# Redesigning a nanobody, swap by swap

Our target was a response regulatory domain-containing protein from Chloroflexota.

Target sequence: MRRLQILFVDNDANVHSRMQQALERDFAVQCVRSIHEAVSYLNAPVLPDILITEVMIGQENGLDLCRYVRGISTLRHLPIMLLTSRTALQDKVAGFSAGADDYVVKPFDPHHLTARIRLLSRIKRIERKASNNPGINA

Starting nanobody, numbered sequentially along the chain: QVQLVESGGGLVQPGGSLRLSCVDSRSLIDSYFVNWYRQAPGKERELVAALIGEETAVYADSVKGRFTISRDNAKNTVYLQMRDLKPEDTAVYYCNLRAPGTRLPSPWGQGTQVTVSS

A model of the two together, with the target as the first chain:
Amino acid sequence: MRRLQILFVDNDANVHSRMQQALERDFAVQCVRSIHEAVSYLNAPVLPDILITEVMIGQENGLDLCRYVRGISTLRHLPIMLLTSRTALQDKVAGFSAGADDYVVKPFDPHHLTARIRLLSRIKRIERKASNNPGINA
Amino acid sequence: QVQLVESGGGLVQPGGSLRLSCVDSRSLIDSYFVNWYRQAPGKERELVAALIGEETAVYADSVKGRFTISRDNAKNTVYLQMRDLKPEDTAVYYCNLRAPGTRLPSPWGQGTQVTVSS
């Protein structure tokens, strides 16, 4: 089995370093600094297995990236985790409304994050397969 | 097959302006997410601007504040307004579409050459 591919979007290069160190044993982690770079990867032939994004990416809103992914039917099942320092209830509600599947507040425990990534990716893969083959469980 | 036609390129001095156009004769532009790419000699094609929502555009850092992407649905045309052009903007520029039902953007057209030289 190939390693799960993570696309991680955050403007902060220090967070990129911590993310790589935390996750690279278990995952292939591609870090980018902007929504423009994330869209470039999502237009490529090989898709990531999970998108992890900050809410505030410099002056850009990561929730626009979530809406973009959900607006494309071949991407709409892509697992999306928000990983952010924003803790307000309204930020969490906005995140899930934009289509995020999980909301994680910084700072994070690497082992807990790894477990959440694996679980989310497996559940969404099962949901995607059920959506594409509705007769399998009949 | 979707065929997009890019136009509006040319030779321009540094600091100049150009407006590129991308036309779709099948009237598909208003249903799709639109991308502008460029490719300089010897380099890989890179995304420079994209419409990722009805009024939401994203830009590469190298062009932010200088380039503006816009859409005119009545003309089935997308524009890339380029201001304060620099020699490093010299490239062939391409547009393409990302449709809801496809994994990949539309096939590449021939593009339009932009040359910025003193």
């Amino acid at each position: 089995m190939r390693r799960l591919q993570i696309l991680f979007v955050d403007n902060d290069a220090n967070v990129h370093s911590r993310m790589q160190q935390a996750l690279e044993r278990d995952f292939a982690v591609q870090c980018v600094r902007s929504i423009h770079e994330a869209v470039s990867y999502l237009n490529a032939p090989v898709l990531p297995d999970i998108l992890i994004t900050e809410v505030m990416i410099g002056q850009e809103n990561g929730l626009d990236l979530c809406r973009y992914v959900r607006g494309i039917s071949t991407l709409r099942h892509l697992p999306i985790m928000l990983l952010t320092s924003r803790t307000a209830l309204q930020d969490k509600v906005a995140g899930f409304s934009a289509g995020a599947d999980d909301y994680v507040v910084k700072p994070f425990d690497p082992h807990h994050l790894t477990a959440r990534i694996r679980l989310l990716s497996r559940i969404k893969r099962i949901e995607r397969k059920a959506s594409n083959n509705p007769g399998i469980n009949a | 097959q979707v065929q997009l036609v890019e136009s509006g390129g040319g030779l321009v001095q540094p600091g100049g302006s150009l407006r590129l156009s991308c036309v779709d004769s099948r009237s598909l532009i208003d249903s799709y997410f639109v991308n502008w790419y460029r490719q300089a000699p010897g380099k890989e094609r890179e995304l420079v601007a994209a419409l990722i929502g009805e009024e939401t555009a994203v830009y590469a850092d190298s062009v932010k504040g200088r380039f503006t992407i816009s859409r005119d649905n009545a003309k089935n045309t997308v524009y890339l307004q380029m201001r304060d052009l620099k020699p490093e903007d010299t490239a062939v520029y391409y547009c393409n579409l990302r449709a809801p039902g496809t994994r990949l953007p539309s096939p590449w057209g021939q593009g339009t050459q932009v040359t910025v030289s003193s």

All structures and binding changes here came from a model's predictions for each variant, not from measurements.

## Mutant 1

We began in the nanobody's CDR3, with R to D at position 103. The arginine had hydrogen-bonded to the backbone of target P45.

Predicted affinity was higher, and this mutant became our reference, the best design so far and the base for further swaps. D103 hydrogen-bonded to target S73 and lay against T74, while binder R98 and T102 gained bonds to the same pair. The short aspartate probably suited those hydroxyl groups, although binder K64 lost its salt bridge to target E60.

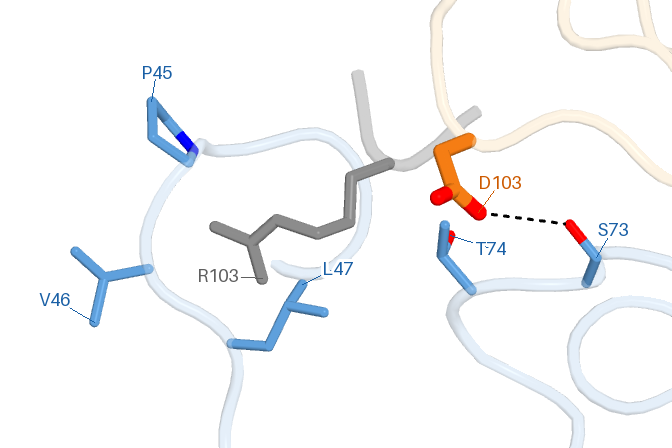
R to D at position 103 near target P45, S73 and T74, with the old side chain gray, the new one orange and target residues blue. Each close-up shows one of several predicted models, with close polar atoms joined by dashes; the description keeps to bonds found in a majority of the models.

## Mutant 2

Next came F to M at position 33 and D to S at position 103. F33, in CDR1, had rested against target Y68, G71 and I72, and D103 against S73 and T74.

The pair was predicted to weaken binding greatly. The nanobody could no longer be placed reliably, so we could not tell whether the ring or the charge mattered more.

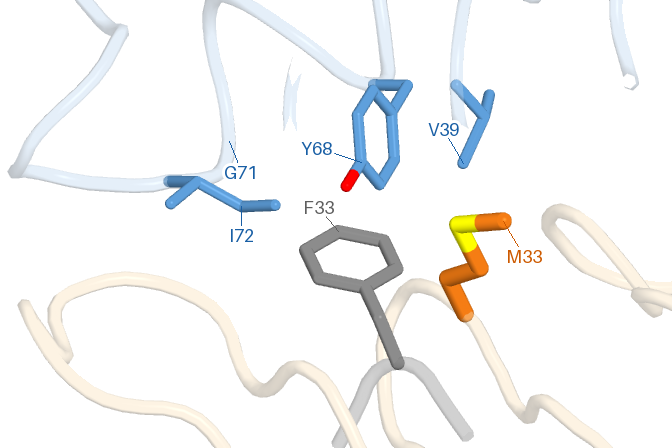
F to M at position 33, with target Y68, G71 and I72.

## Mutant 3

What about T to A at position 102 with D to E at position 103? Both old residues had bonded to target S73, the threonine through its backbone.

Predicted affinity hardly moved, and the reference stayed. A102 kept the backbone bond, which needs no particular side chain. The longer E103 only grazed target S73 and T74, and binder R98 lost its bond to target N43, at no apparent net cost.

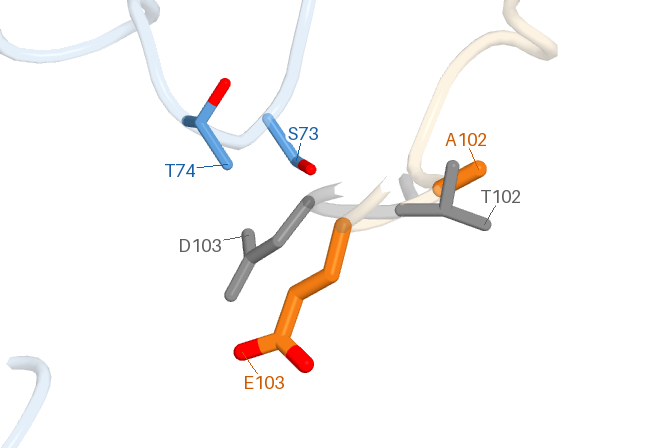
T to A at position 102 and D to E at position 103, beside target S73 and T74.

## Mutant 4

Here we had F to Y at position 33 and P to R at position 100. The phenylalanine had covered target Y68, G71 and I72, while the proline had just brushed G71.

This was computed to be favorable, and both swaps entered the reference. Y33 kept an aromatic ring on target Y68 and I72, R100 stayed peripheral, and D103 slipped off target T74. These contacts did not explain the gain, and neither swap was tested alone.

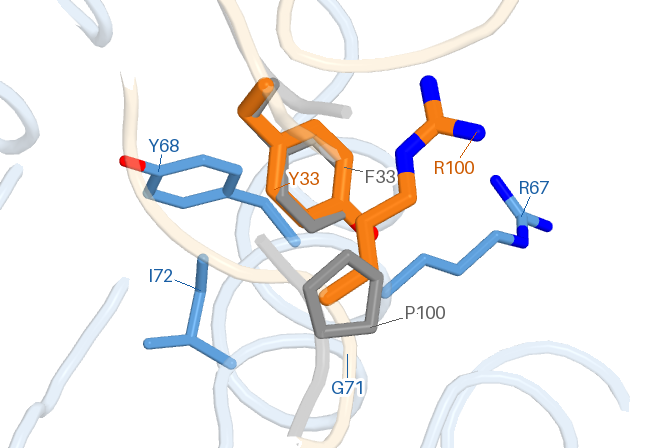
F to Y at position 33 and P to R at position 100, with target Y68, G71 and I72.

## Mutant 5

In CDR2 we saw Y to F at position 59, where the tyrosine had scarcely reached target H36.

Predicted binding was essentially unchanged, so Y59 stayed. Phenylalanine made the same glancing contact, suggesting that the hydroxyl contributed little.

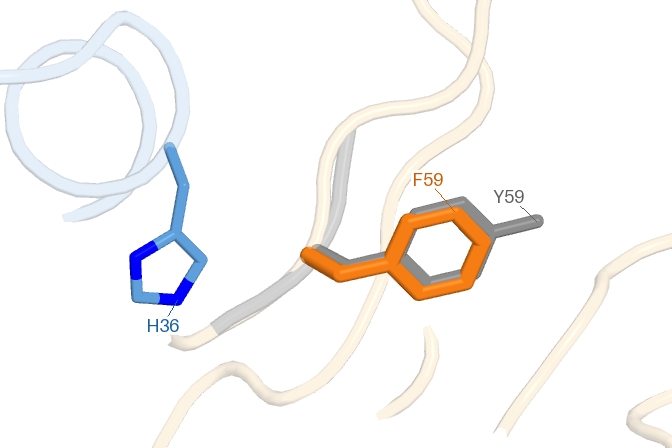
Y to F at position 59, near target H36.

## Mutant 6

Back in CDR3 came A to L at position 99 and G to S at position 101. A99 had skimmed target G71, I72 and S73, and G101 had shared a backbone-to-backbone hydrogen bond with G71.

Predicted affinity was much lower. L99 found no stable contact, the G71 bond disappeared, and binder T102 lost its bond to target S73. Extra bulk at either position may have shifted the loop.

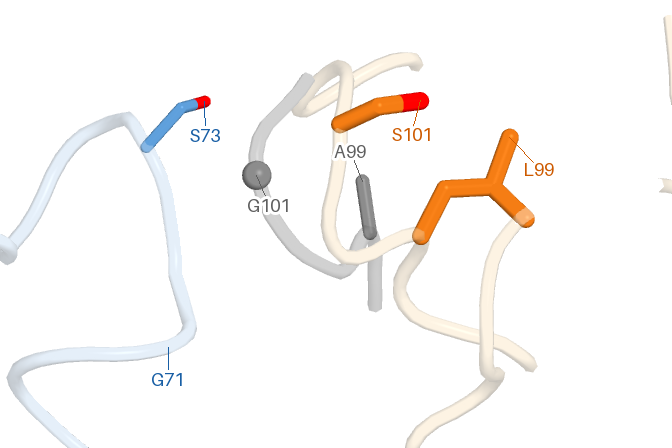
A to L at position 99 and G to S at position 101, with target G71 and S73.

## Mutant 7

This mutant combined G to Y at position 101 with T to N at position 102. The old backbones had bonded to target G71 and S73, respectively.

The computed effect was neutral, and neither swap was kept. Both bonds gave way to light contact with target S73, while binder D103 settled against target T74, perhaps compensating. Glycine was evidently not essential.

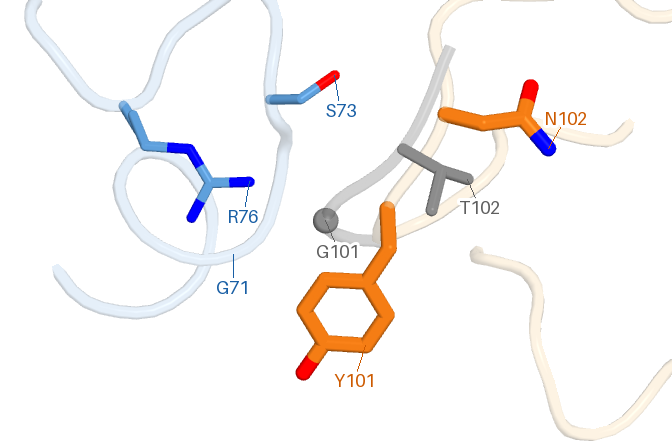
G to Y at position 101 and T to N at position 102, with target G71, S73 and R76.

## Mutant 8

Then came Y to I at position 33 and I to V at position 52. Both old residues had leaned on target Y68, with Y33 also reaching target I72, and I52 reaching target D64.

Together they were computed to be strongly unfavorable, and no dependable binding arrangement emerged. Shrinking both side chains plausibly left target Y68 poorly covered.

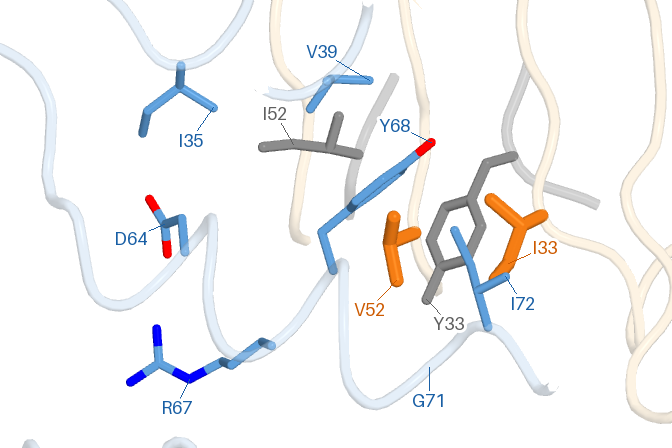
Y to I at position 33 and I to V at position 52, around target D64, Y68 and I72.

## Mutant 9

We returned to CDR3 for D to G at position 103. In this reference, the aspartate had touched target S73 only lightly.

The swap was predicted to weaken binding. G103 made faint contacts, binder G101 traded its bond to target G71 for one to S73, and binder N35 gained one to target N43. Glycine's flexibility may have made the loop costlier to hold in place.

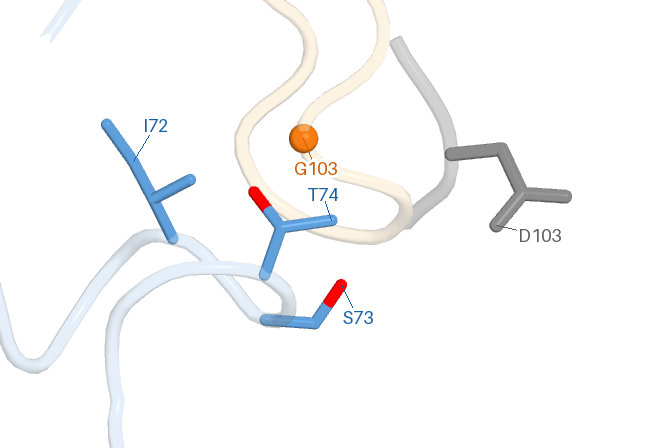
D to G at position 103 near target I72, S73 and T74, with the old binder laid onto the new pose.

## Mutant 10

The next pairing was Y to N at position 33 and D to Y at position 103. Y33 had sat on target Y68 and I72, and D103 at the edge of target S73.

Predicted affinity was far lower, with no trustworthy placement of the nanobody. Every mutant lacking an aromatic ring at position 33 had fared this way, which suggested that the ring mattered, though each carried another swap.

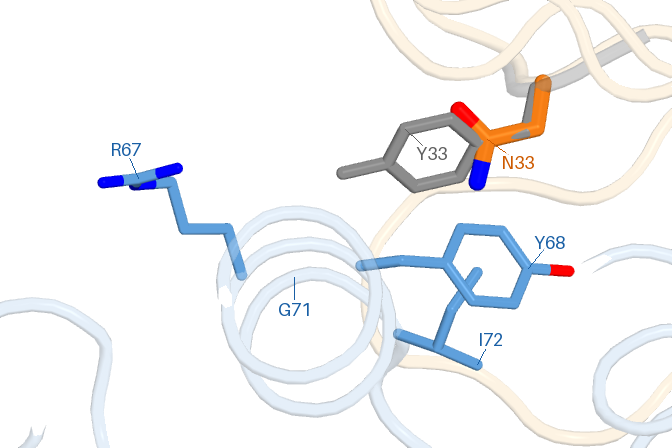
Y to N at position 33 near target Y68 and I72, with the mutant laid onto the earlier design's pose.

## Mutant 11

What about I to L at position 52, on its own? The isoleucine had fitted against target D64 and Y68.

This was predicted to weaken binding sharply. Leucine kept target Y68 but lost D64, and binder G101 lost its bond to target G71. These two side chains are isomers, so shape was the likely issue.

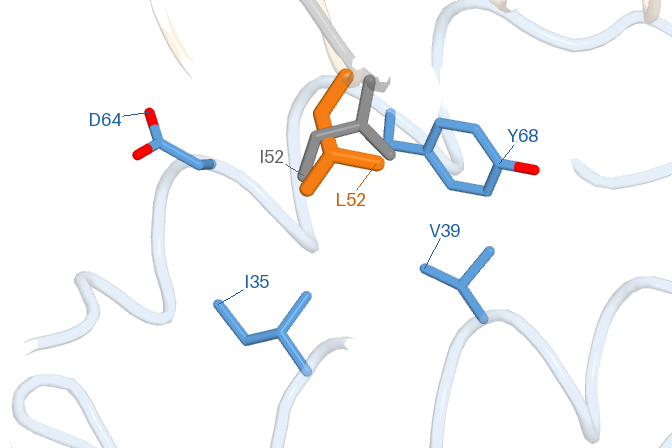
I to L at position 52, with target D64 and Y68.

## Mutant 12

Two familiar swaps then met: I to V at position 52 and Y to F at position 59. I52 had contacted target D64 and Y68, while Y59 had grazed target H36.

The result was computed to be highly unfavorable. Because F59 alone had been neutral, valine was the probable cause. Like leucine, it held target Y68 but let go of D64.

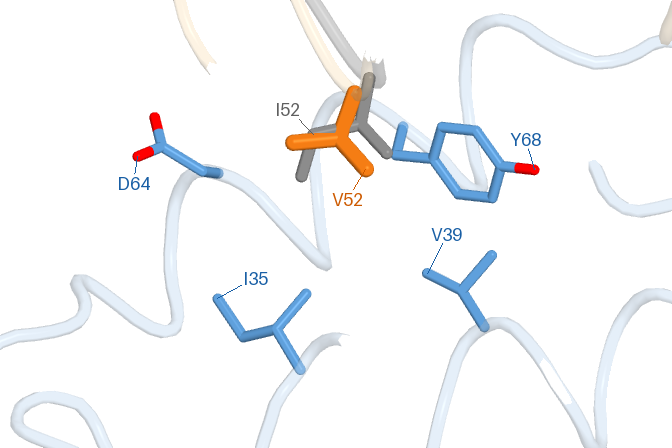
I to V at position 52, with target D64 and Y68.

## Mutant 13

We moved to T to I at position 56 and A to S at position 99. T56 had rested on target D64, and A99 had lightly met target G71 through S73.

Predicted affinity came out much lower. I56 still touched target D64, but S99 had no lasting contact, and binder G101 and T102 lost their backbone bonds. A greasy group beside an acid, or a disturbed CDR3, could have been responsible.

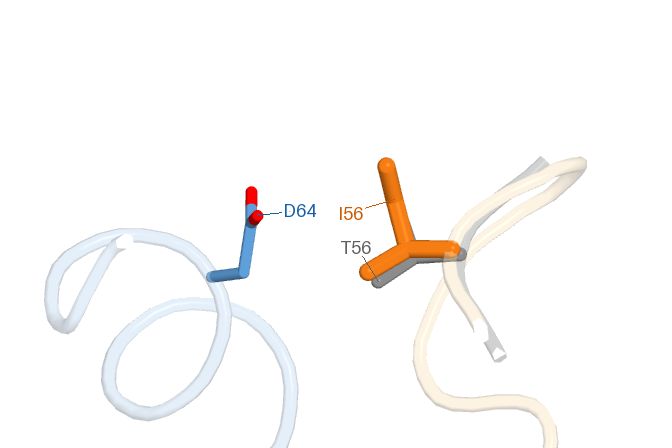
T to I at position 56, beside target D64.

## Mutant 14

Next were Y to L at position 59 and R to M at position 98. Y59 had brushed target H36. R98 had hydrogen-bonded to target N43, T74 and the L42 backbone, and pressed against N43 and I72.

The combination was predicted to weaken binding severely. L59 still skimmed target H36. M98 preserved the packing but none of the hydrogen bonds, and binder G101 lost its bond to target G71. Losing arginine's hydrogen-bond donors seemed the likelier cause, though that swap was not isolated.

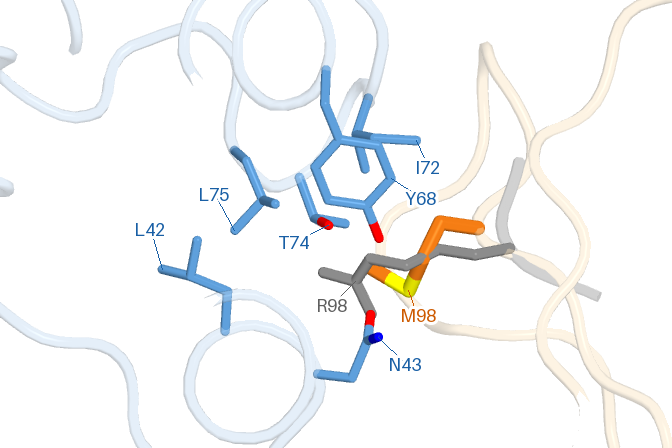
R to M at position 98, among target L42, N43, I72 and T74.

## Mutant 15

This one carried T to K at position 56 and S to D at position 106. T56 had lain against target D64, while S106 had no regular partner on the target.

The pair was predicted to strengthen binding and became the reference. K56 stayed against target D64, and D106 remained unengaged. A positive charge beside that acid was a plausible explanation, but we could not separate the two swaps.

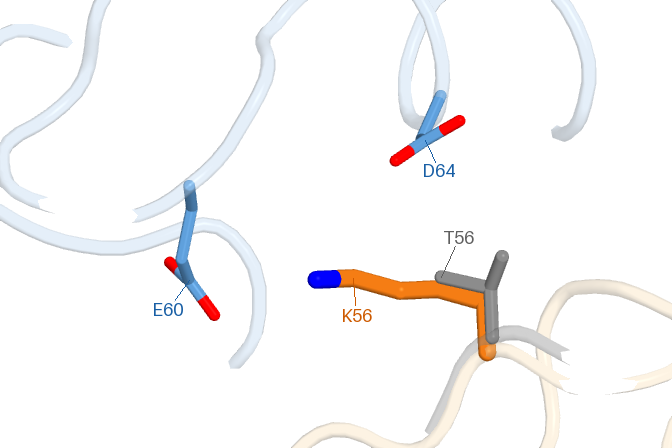
T to K at position 56, with target E60 and D64.

## Mutant 16

Then we had G to Y at position 101 and T to S at position 102. The old residues had made backbone bonds to target G71 and S73, respectively.

Predicted affinity was higher, and both swaps were carried forward. The new residues only skimmed target S73, but binder A99 gained a backbone-to-backbone bond with it. Binder R98 gained packing against target N43 and gave up its L42 bond. The loop had probably reseated. Mutant 7 also had Y101, so S102 or the newer background may have made the difference.

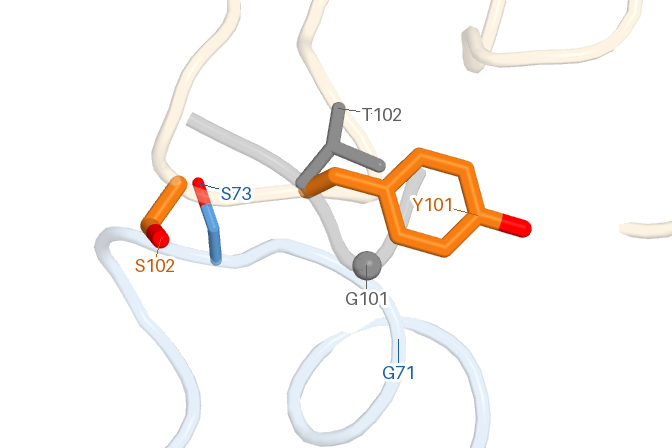
G to Y at position 101 and T to S at position 102, with target G71 and S73.

## Mutant 17

What about D to S at position 30 and L to G at position 104? Neither old residue had consistently touched the target in this reference.

These swaps were computed to be unfavorable. Neither new residue engaged the target, yet binder A99 lost its backbone pairing with target S73, while binder R98, S102 and D103 gained hydrogen bonds. The contacts offered no clear explanation, though glycine may have loosened CDR3.

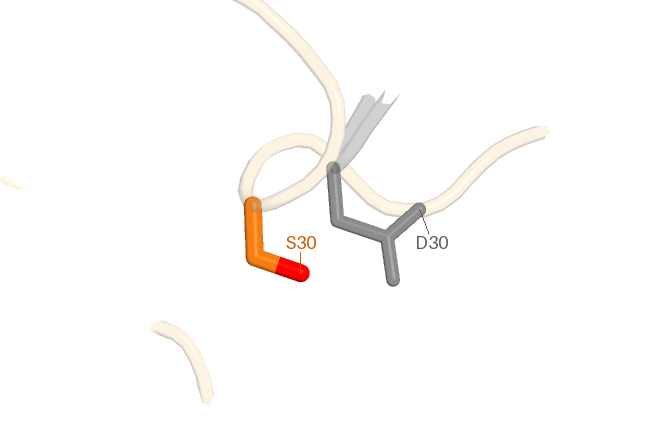
D to S at position 30, with no target residue close enough to draw.

## Mutant 18

Here the swaps were K to R at position 56 and R to S at position 98. K56 had by now formed a salt bridge with target D64. R98 had bonded to target N43 and T74 and lain against I72.

Predicted affinity was far lower, and the complex could not be modelled with confidence. Since position 56 kept its charge, suspicion fell on losing R98, as in mutant 14.

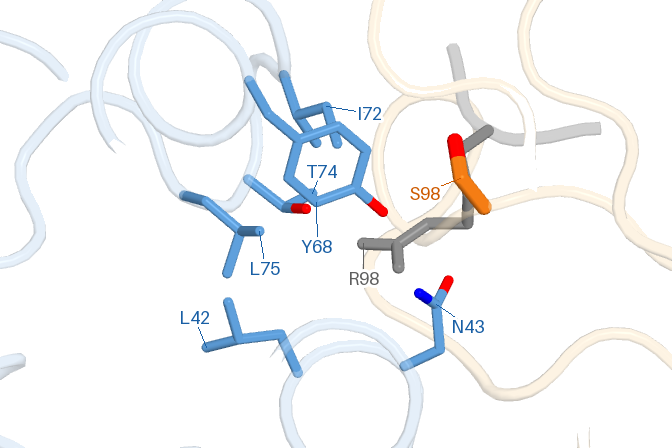
R to S at position 98, with target N43, I72 and T74.

## What the predictions favored

The best design was mutant 16, with a confidently modelled interface and much higher predicted affinity than the start. It had acquired Y33, K56, R100, Y101, S102, D103 and D106.

Final sequence: QVQLVESGGGLVQPGGSLRLSCVDSRSLIDSYYVNWYRQAPGKERELVAALIGEEKAVYADSVKGRFTISRDNAKNTVYLQMRDLKPEDTAVYYCNLRARYSDLPDPWGQGTQVTVSS

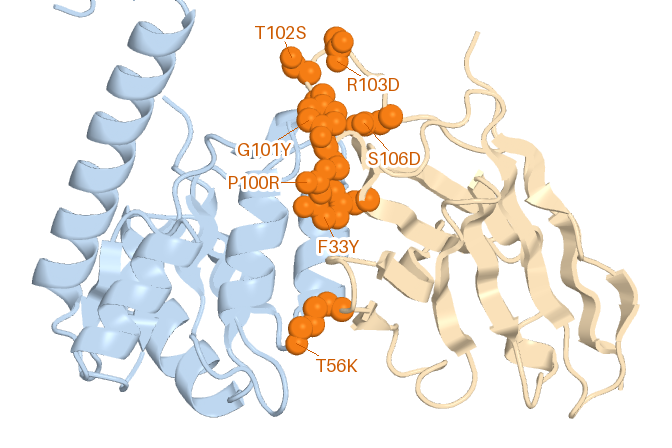
The whole final complex, with the target pale blue, the binder pale orange and side chains that differ from the start as orange spheres.

So what did this largely helical site want? The predictions favored an aromatic ring at binder position 33 against target Y68 and I72, and isoleucine at 52 against target D64 and Y68. They also favored arginine at 98, bonding to target N43 and T74, aspartate at 103, and probably lysine at 56 beside target D64. Binder Y37, L47, V58 and A60 contacted the target's I35 to N43 stretch but were never varied.

Positions 101 and 102 tolerated several side chains. The clearest things to avoid were reshaping I52 and putting glycine at 103. Paired swaps also argued against removing the ring at 33, giving up R98, or replacing the small alanine at 99.